# Side-chain substitutions in a minibinder against HsaB

The starting design was an 88-residue helical minibinder modelled against HsaB, the reductase subunit of a flavin-dependent monooxygenase from Pseudomonadota.

Target: MNDQVSSDVFRHAMTCFASGITAVTTYEERVPSGLIATSVCSLSADPATILVCVNKTASAHDVILRTRRFAVNLLSAEQLAVAKRFTSLRGPERFDPAHWQAGELDVPTLSGAVVVFECQLANVYDGFTHSIIVGQIMQATVNDEGAADCLLWHHRDFARTVQQAA

Starting binder: QSVFSIRAAILLDQYGSAFLEEILREVRKEHPDADDETLKEKFRERLAERIREELEEEGESEEEIERIVDAVFDNTNFDALLRQVRKQ

Computed backbone of the complex, before any changes:
Amino acid sequence: MNDQVSSDVFRHAMTCFASGITAVTTYEERVPSGLIATSVCSLSADPATILVCVNKTASAHDVILRTRRFAVNLLSAEQLAVAKRFTSLRGPERFDPAHWQAGELDVPTLSGAVVVFECQLANVYDGFTHSIIVGQIMQATVNDEGAADCLLWHHRDFARTVQQAA
Amino acid sequence: QSVFSIRAAILLDQYGSAFLEEILREVRKEHPDADDETLKEKFRERLAERIREELEEEGESEEEIERIVDAVFDNTNFDALLRQVRKQ
């Protein structure tokens, strides 16, 4: 028998990880879809790749697999209201046209995000409850030369960074 | 405006669908002969109960609670959830 850590212990431990908050987005037949994701990390610089762990039960999961393209939009510390709209409304109502526009790969991109990566889907791996979706980064936009503060999730609350004194 | 829907989205991203799977397991146990459409309706009802329990101490209006339930439900592919629960 494989005795793993309890779900409660796992969830508690994960609250200690500070995570950037992203919106992972795609268009299908001009209809935007997406999800909030924190399980995002770089994979390789050559080719430039990122991975996202996407819950198989998220409504956008199968859409991303069909479209084979997506954006990763790293939210700034000033974009909590955008995140709230994105997660509290249904379907396309989440995509306020004042904040979202089509990028070069015809994916929804968020104005003012810290970083926007526009990706072609390269690989999908089974990750139990999630798919591990690998994207090759075809376009990148970095706001304010990377100086913008990220919106973070830490200790079950929203946070932002403070640079350490040198 | 409530942060519960963002919290729910982050929890689903980080932990998989464990919260939703447990709700669906309870519903299936209570309705062993229900077809998929009936299970979906009962699942939504139970999800609403659980979200309301989480939000009552926070003073959220019934209208806001219903909006949050709709968003969480709409952001969930029920058929995928049911397949995951049936594999267990």
């Amino acid at each position: 028998m494989n005795d793993q850590v309890s779900s409660d212990v796992f969830r508690h431990a994960m609250t200690c990880f500070a995570s950037g908050i992203t919106a992972v987005t795609t268009y299908e037949e001009r209809v935007p879809s997406g999800l909030i994701a924190t399980s995002v990390c770089s994979l390789s610089a050559d080719p430039a790749t990122i991975l996202v762990c996407v819950n198989k039960t998220a409504s956008a999961h199968d859409v991303i697999l069909r479209t084979r393209r997506f954006a990763v939009n790293l939210l700034s510390a000033e974009q909590l209201a955008v995140a709230k709209r994105f997660t509290s409304l249904r379907g396309p109502e989440r995509f306020d046209p004042a904040h979202w526009q089509a990028g070069e790969l015809d994916v929804p991109t968020l104005s003012g995000a810290v970083v926007v990566f526009e990706c072609q889907l390269a690989n999908v791996y089974d990750g139990f409850t999630h798919s591990i979706i690998v994207g090759q980064i075809m376009q990148a936009t970095v706001n304010d030369e990377g100086a913008a503060d990220c919106l973070l999730w830490h200790h079950r609350d929203f946070a932002r960074t403070v640079q350490q004194a040198a | 405006q409530s942060v519960f829907s963002i919290r729910a989205a982050i929890l689903l991203d980080q932990y998989g669908s464990a919260f939703l799977e447990e709700i669906l397991r309870e519903v299936r146990k209570e309705h062993p002969d229900a077809d998929d459409e009936t299970l979906k309706e009962k699942f939504r009802e139970r999800l609403a109960e659980r979200i309301r329990e989480e939000l009552e101490e926070e003073g959220e209006s019934e209208e806001e609670i219903e909006r949050i339930v709709d968003a969480v439900f709409d952001n969930t592919n029920f058929d995928a959830l049911l397949r995951q629960v049936r594999k267990q």

The binder's first loop, carrying Asp13, Gln14 and Tyr15, reached target His130, Thr38 and the helix around Arg11. Its fourth helix lay along target Ser88 to Arg90, while Asn75 and Asn77 formed backbone hydrogen bonds with target Ser59 and Thr57. All structures and binding outcomes here come from computational predictions, not measurements. The starting design was the first baseline, and each mutant was compared with the baseline current at the time.

## 1. Positions 71 and 77

Binder Ala71 to Met and Asn77 to Phe made binding far less likely, by the model. Ala71 had rested against target Ser88 and Leu89, and Asn77 against Thr57. Larger side chains may have crowded these sites, but the mutant could not be placed reliably.

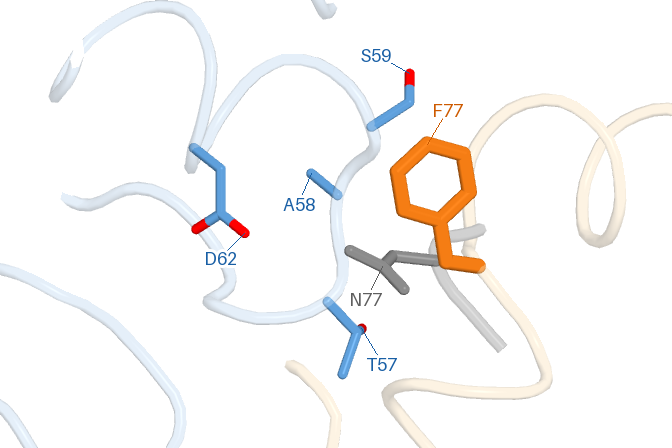
Asn77 to Phe near target Thr57 and Ser59, with the old side chain gray, the new one orange and target residues blue. Each close-up shows one of several predicted models, with close polar atoms joined by dashes; a bond that most other predictions lack is treated as absent in the text.

## 2. Position 13

Binder Asp13 to Phe was predicted to be deleterious. The aspartate's backbone had hydrogen-bonded to target His130. No dependable complex emerged, perhaps because a bulky, nonpolar ring suited this loop poorly.

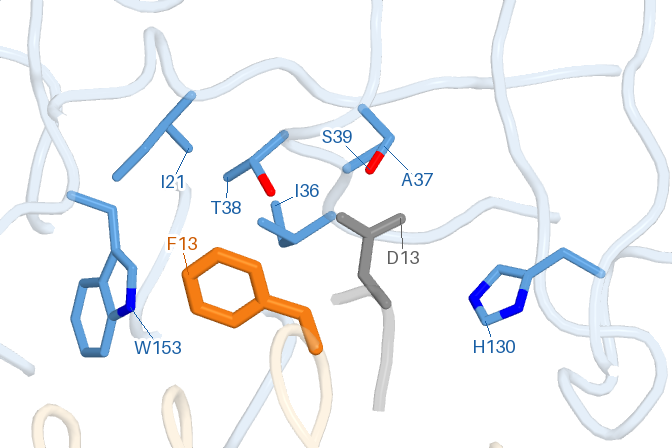
Asp13 to Phe near target Thr38 and His130.

## 3. Positions 5, 15 and 84

The predicted effect of binder Ser5 to Leu, Tyr15 to Ile and Gln84 to Asp was strongly negative. Only Tyr15 had made substantial contact, with target Phe10, Arg11 and Met14. The mutant's placement was uncertain, leaving the cause unresolved.

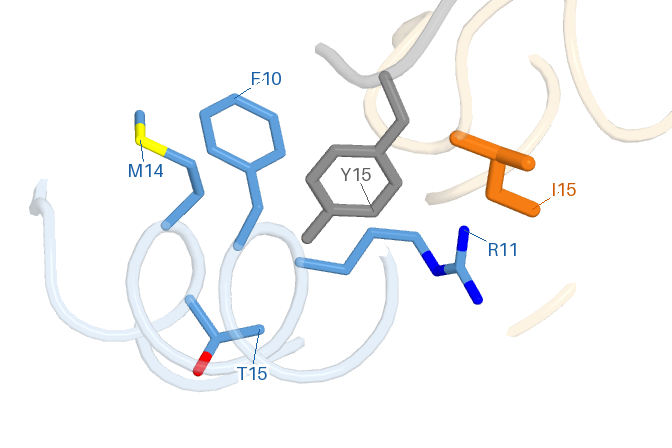
Tyr15 to Ile beside target Phe10, Arg11 and Met14.

## 4. Positions 1, 13 and 16

With binder Gln1 to Pro, Asp13 to Pro and Gly16 to Tyr, the modelled interaction got weaker. No clear binding mode remained. Adding proline and removing glycine both restrict a backbone, which may have distorted the loop facing target His130.

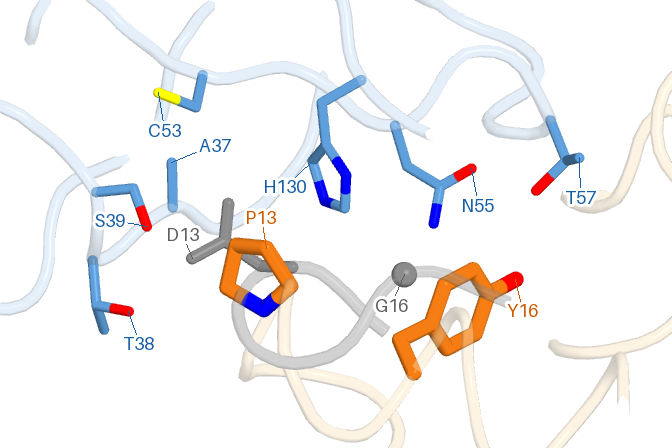
Asp13 to Pro and Gly16 to Tyr near target Asn55 and His130.

## 5. Positions 6, 12 and 81

The mutant combining binder Ile6 to Tyr, Leu12 to Gln and Leu81 to Glu scored below the baseline. Only Leu81 had consistently touched the target, at Thr57. The model found no reliable arrangement; replacing leucines with polar residues may have cost packing within the binder too.

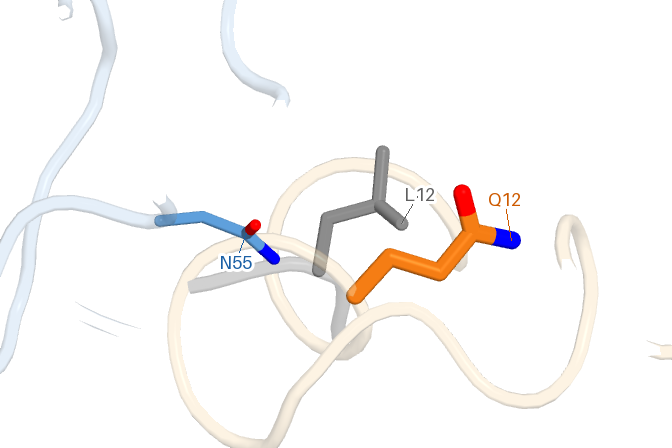
Leu12 to Gln with target Asn55.

## 6. Position 13

Binder Asp13 to Asn was predicted to be neutral. The amide, a hydrogen-bond donor, reached the backbone of target Cys53 and Asn55 and lay against Leu35, while the bond to His130 survived. The extra contacts brought no net gain, and the substitution was not kept.

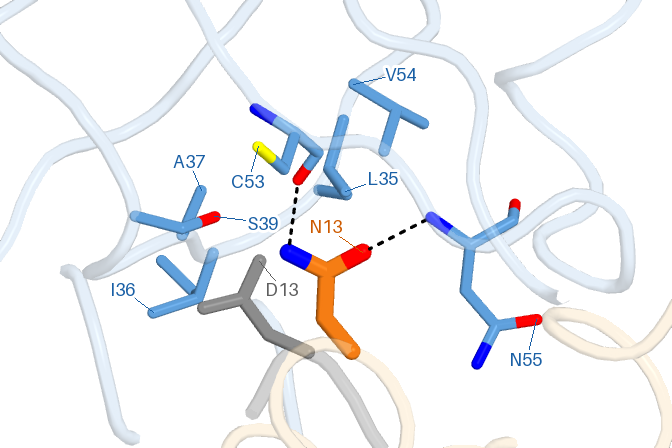
Asp13 to Asn near target Leu35, Cys53 and Asn55.

## 7. Positions 12, 15 and 74

Binder Leu12 to Val, Tyr15 to Lys and Asp74 to Ser left the modelled interaction about the same. Val12 met target Trp153, but Lys15 lost the tyrosine's contacts and binder Gln14 lost its bond to target Thr38. Binder Asp70 took over Asp74's salt bridge to target Arg90. Gains and losses may have cancelled, and the baseline stayed.

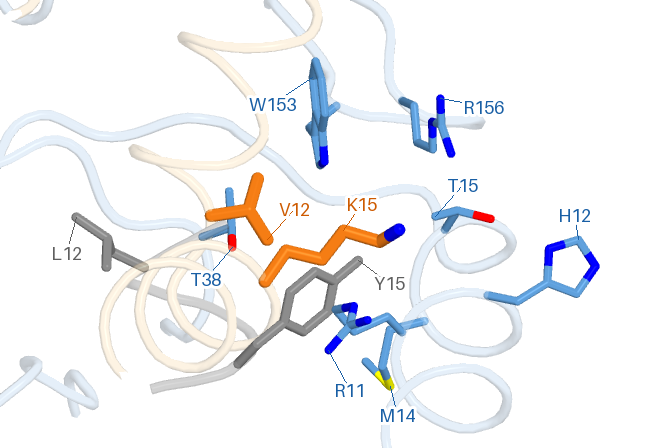
Tyr15 to Lys and Leu12 to Val near target Arg11, Met14 and Trp153.

## 8. Positions 15, 77 and 84

Binder Tyr15 to Phe, Asn77 to Ser and Gln84 to Glu made the design less likely to bind, by the model. Tyr15 had leaned on the helix carrying target Arg11, Asn77 had bonded to Thr57, and Gln84 had brushed the same loop. Without a trustworthy complex, the contacts offered no explanation.

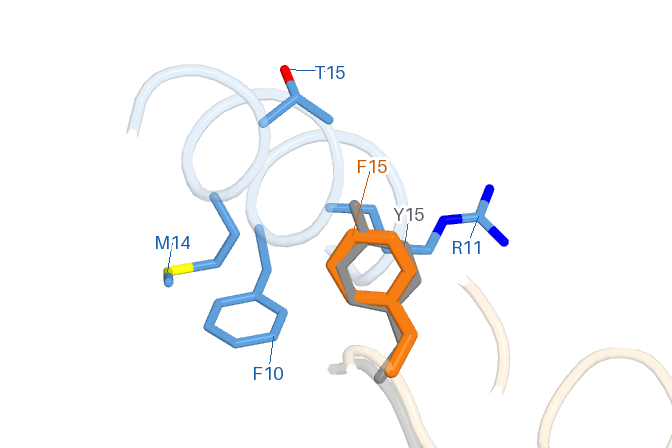
Tyr15 to Phe beside target Phe10, Arg11 and Met14.

## 9. Position 75

Binder Asn75 to Gln, in the fourth helix, was predicted to be strongly beneficial. The backbone bond to target Ser59 persisted, while the side chain exchanged a hydrogen bond with Arg94 for one with the backbone of Thr87. The extra methylene plausibly gave the amide the reach it needed.

Elsewhere, binder Val3 and Ile6 gained contact with target Leu80, and binder Arg7 paired with target Asp157, although Tyr15 left target Met14. This mutant became the baseline.

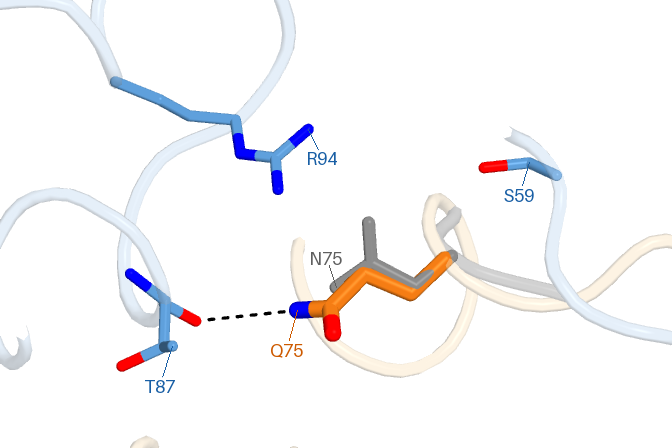
Asn75 to Gln with target Ser59, Thr87 and Arg94.

## 10. Positions 9, 14 and 81

After binder Ala9 to Glu, Gln14 to Leu and Leu81 to Tyr, the modelled interaction got much weaker. No convincing complex was found. Glutamate may have been too large and charged where Ala9 met target Ile36 and Thr87, and leucine could not reproduce Gln14's side-chain hydrogen bonding near target Thr38.

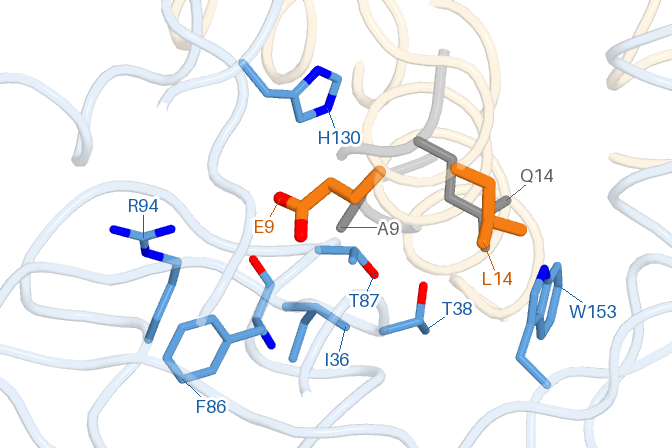
Ala9 to Glu and Gln14 to Leu near target Ile36, Thr38 and Thr87.

## 11. Positions 3, 13 and 67

Binder Val3 to Ala, Asp13 to Gln and Arg67 to Ala together scored far below the baseline. Ala3 lost target Leu80 and only grazed Phe158, while Ala67 no longer reached Ser88 or Leu89. Gln13 traded hydrogen bonds with target Thr38 for others with the Cys53 and Asn55 backbone. The packing lost by shortening side chains may have contributed.

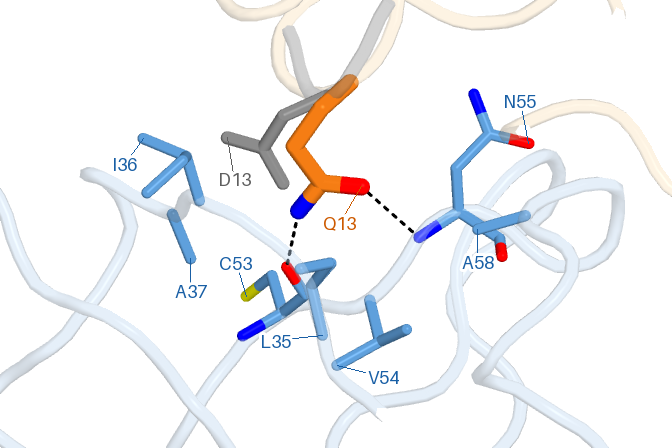
Asp13 to Gln near target Leu35, Cys53 and Asn55.

## 12. Position 9

Binder Ala9 to Pro had a negative predicted effect. Proline kept target Ile36 and Thr87 and added Phe86, but binder Ser5 lost its bond to target Thr87 and Val3 left target Phe158. Lacking a backbone NH, proline may have disturbed the first helix enough to outweigh the added packing.

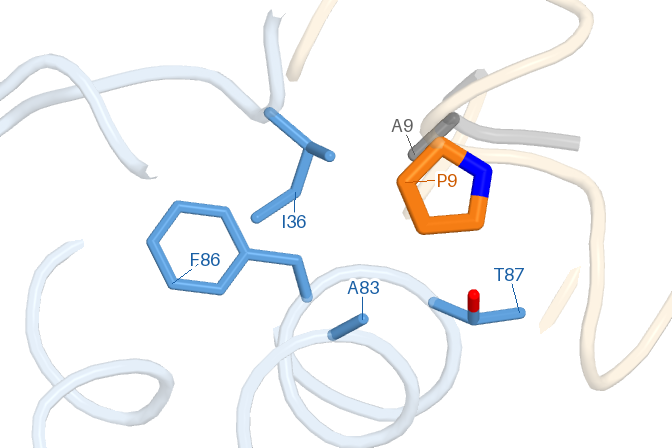
Ala9 to Pro beside target Ile36, Phe86 and Thr87.

## 13. Positions 10 and 67

With binder Ile10 to Leu and Arg67 to Trp, the design was much less likely to bind, by the model. Ile10 had nestled against target Ile21 and Trp153, and Arg67 against Ser88 and Leu89. Altered branching or a rigid ring could have spoiled either fit, but the mutant's position was too uncertain to tell.

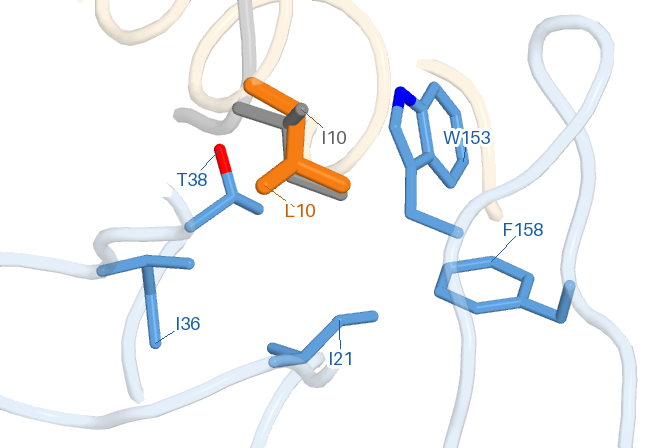
Ile10 to Leu near target Ile21 and Trp153.

## 14. Positions 7, 11 and 84

Binder Arg7 to Trp, Leu11 to Phe and Gln84 to Arg strengthened the modelled interaction. The binder shifted on the target. Arg7 had contacted target Trp153 and Arg156 to Phe158; Trp7 instead covered Ile36, Phe86 and Thr87, a largely nonpolar patch suited to an aromatic ring. Binder Phe4 gained target Lys84, Thr87 and Phe158, whereas Phe11 only skimmed target Ile36.

In the last helix, Arg84 reached further than glutamine had, hydrogen-bonding to target Asn55 and the Thr129 backbone. The individual contributions could not be separated, and all three substitutions entered the baseline.

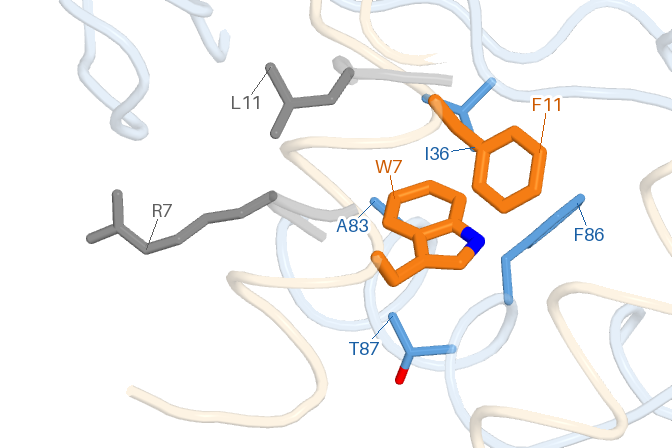
Arg7 to Trp and Leu11 to Phe near target Ile36, Phe86 and Thr87, with the old binder laid onto the new pose.

## 15. Positions 15 and 68

The predicted effect of binder Tyr15 to Ala and Ile68 to Leu was positive. Alanine still touched target Phe10 and Arg11, and Leu68, like isoleucine, was only marginally near Thr87. Binder Gln14 gained target Met14, and Asp74 formed a salt bridge with target Arg94. Removing the ring may have let the loop settle, though neither substitution was tested alone. Both were carried forward.

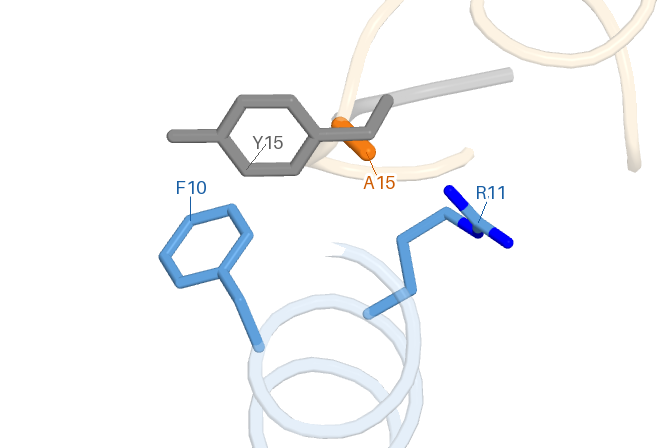
Tyr15 to Ala beside target Phe10 and Arg11.

## 16. Position 13

Binder Asp13 to Gln was predicted to be strongly deleterious. In this baseline, Asp13 formed a salt bridge with target Arg156, whereas the uncharged glutamine found no lasting partner. The charge therefore seemed important here. Asparagine had been tolerated in mutant 6, but that preceded the shift, when this salt bridge was absent.

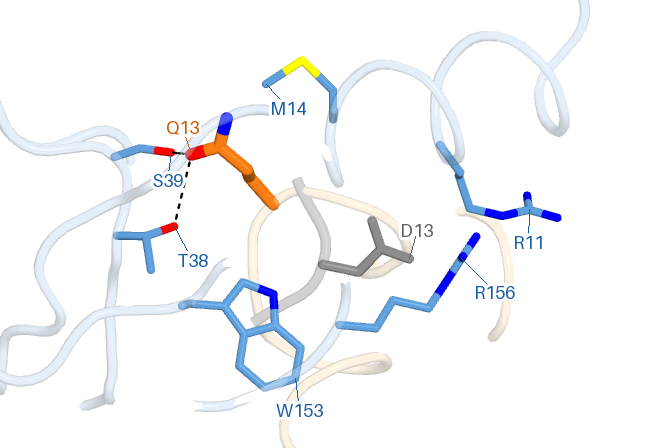
Asp13 to Gln near target Trp153 and Arg156.

## 17. Positions 14 and 68

The mutant with binder Gln14 to Leu and Leu68 to Asn scored far below the baseline. It could not be docked with confidence. Leucine lacked the amide that had bonded to target Thr38 and Ser39, while a polar residue at 68, hardly involved with the target, may have unsettled the binder's fourth helix.

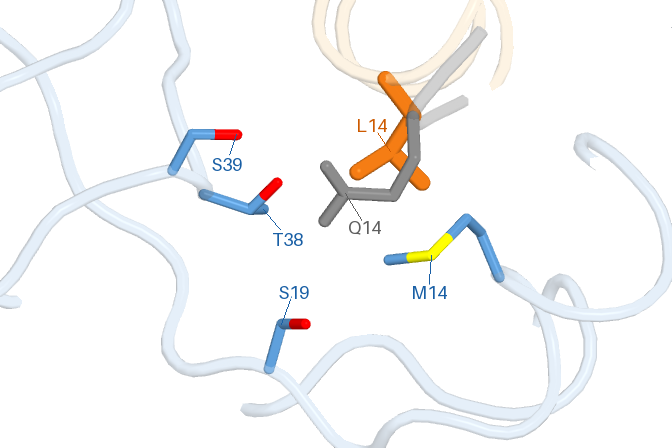
Gln14 to Leu near target Met14, Thr38 and Ser39.

## 18. Positions 7 and 75

Binder Trp7 to Tyr and Gln75 to Asp had a large negative predicted effect. The binder moved again: Tyr7 left the patch around target Ile36 and Phe86 for Trp153 and Arg156, and binder Phe4 lost target Leu80 and Lys84. Asp75 bonded to target Ser59 and paired with Arg94 but lost Phe86. The new salt bridge apparently did not make up for these losses.

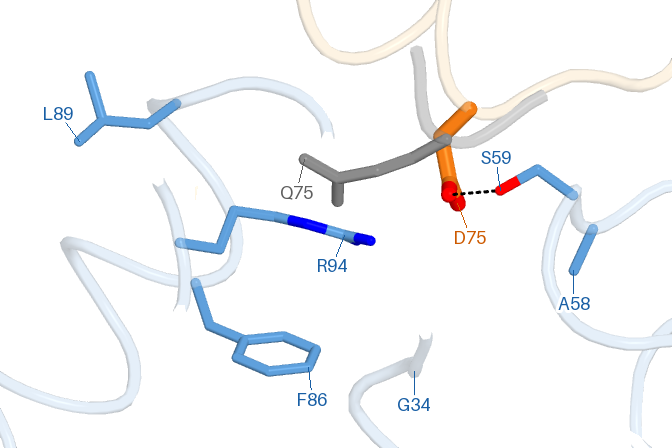
Gln75 to Asp with target Ser59, Phe86 and Arg94.

## The final design and what the predictions favor

Mutant 15 was the best design, with a confidently modelled interface, and was predicted to be far more likely to bind than the start. It carried Trp7, Phe11, Ala15, Leu68, Gln75 and Arg84.

Final binder: QSVFSIWAAIFLDQAGSAFLEEILREVRKEHPDADDETLKEKFRERLAERIREELEEEGESEEEIERLVDAVFDQTNFDALLRRVRKQ

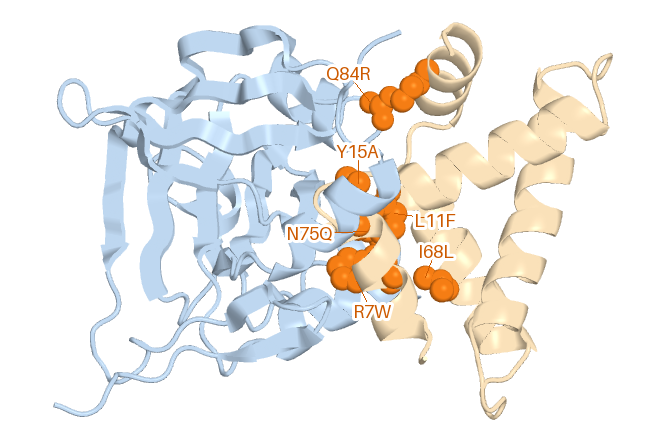
The final complex, with the target pale blue, the binder pale orange and side chains that differ from the start as orange spheres.

The predictions favor a nonpolar face on the binder's first helix: Phe4, Trp7, Ala8 and Leu12 together covered target Leu80, Ile36, Phe86, Trp153 and Phe158. In the following loop, they favor an acid at 13 for target Arg156 and an amide at 14 for Thr38 and Ser39, while a small residue sufficed at 15.

The clearest single gain came from glutamine at binder position 75, long enough to reach the target backbone around Phe86 and Thr87. Around it, binder Asp74 paired with target Arg94, the backbones of 75 and 77 bonded to target Ser59 and Thr57, and binder Arg84 reached target Asn55 and Thr129.

The predictions argue against proline at binder position 9, phenylalanine at 13, and losing the charge at 13 once it faces target Arg156. Leucine at 14, acids at 84 and shorter side chains replacing Trp7 and Gln75 also appeared unfavorable, though only in combined substitutions.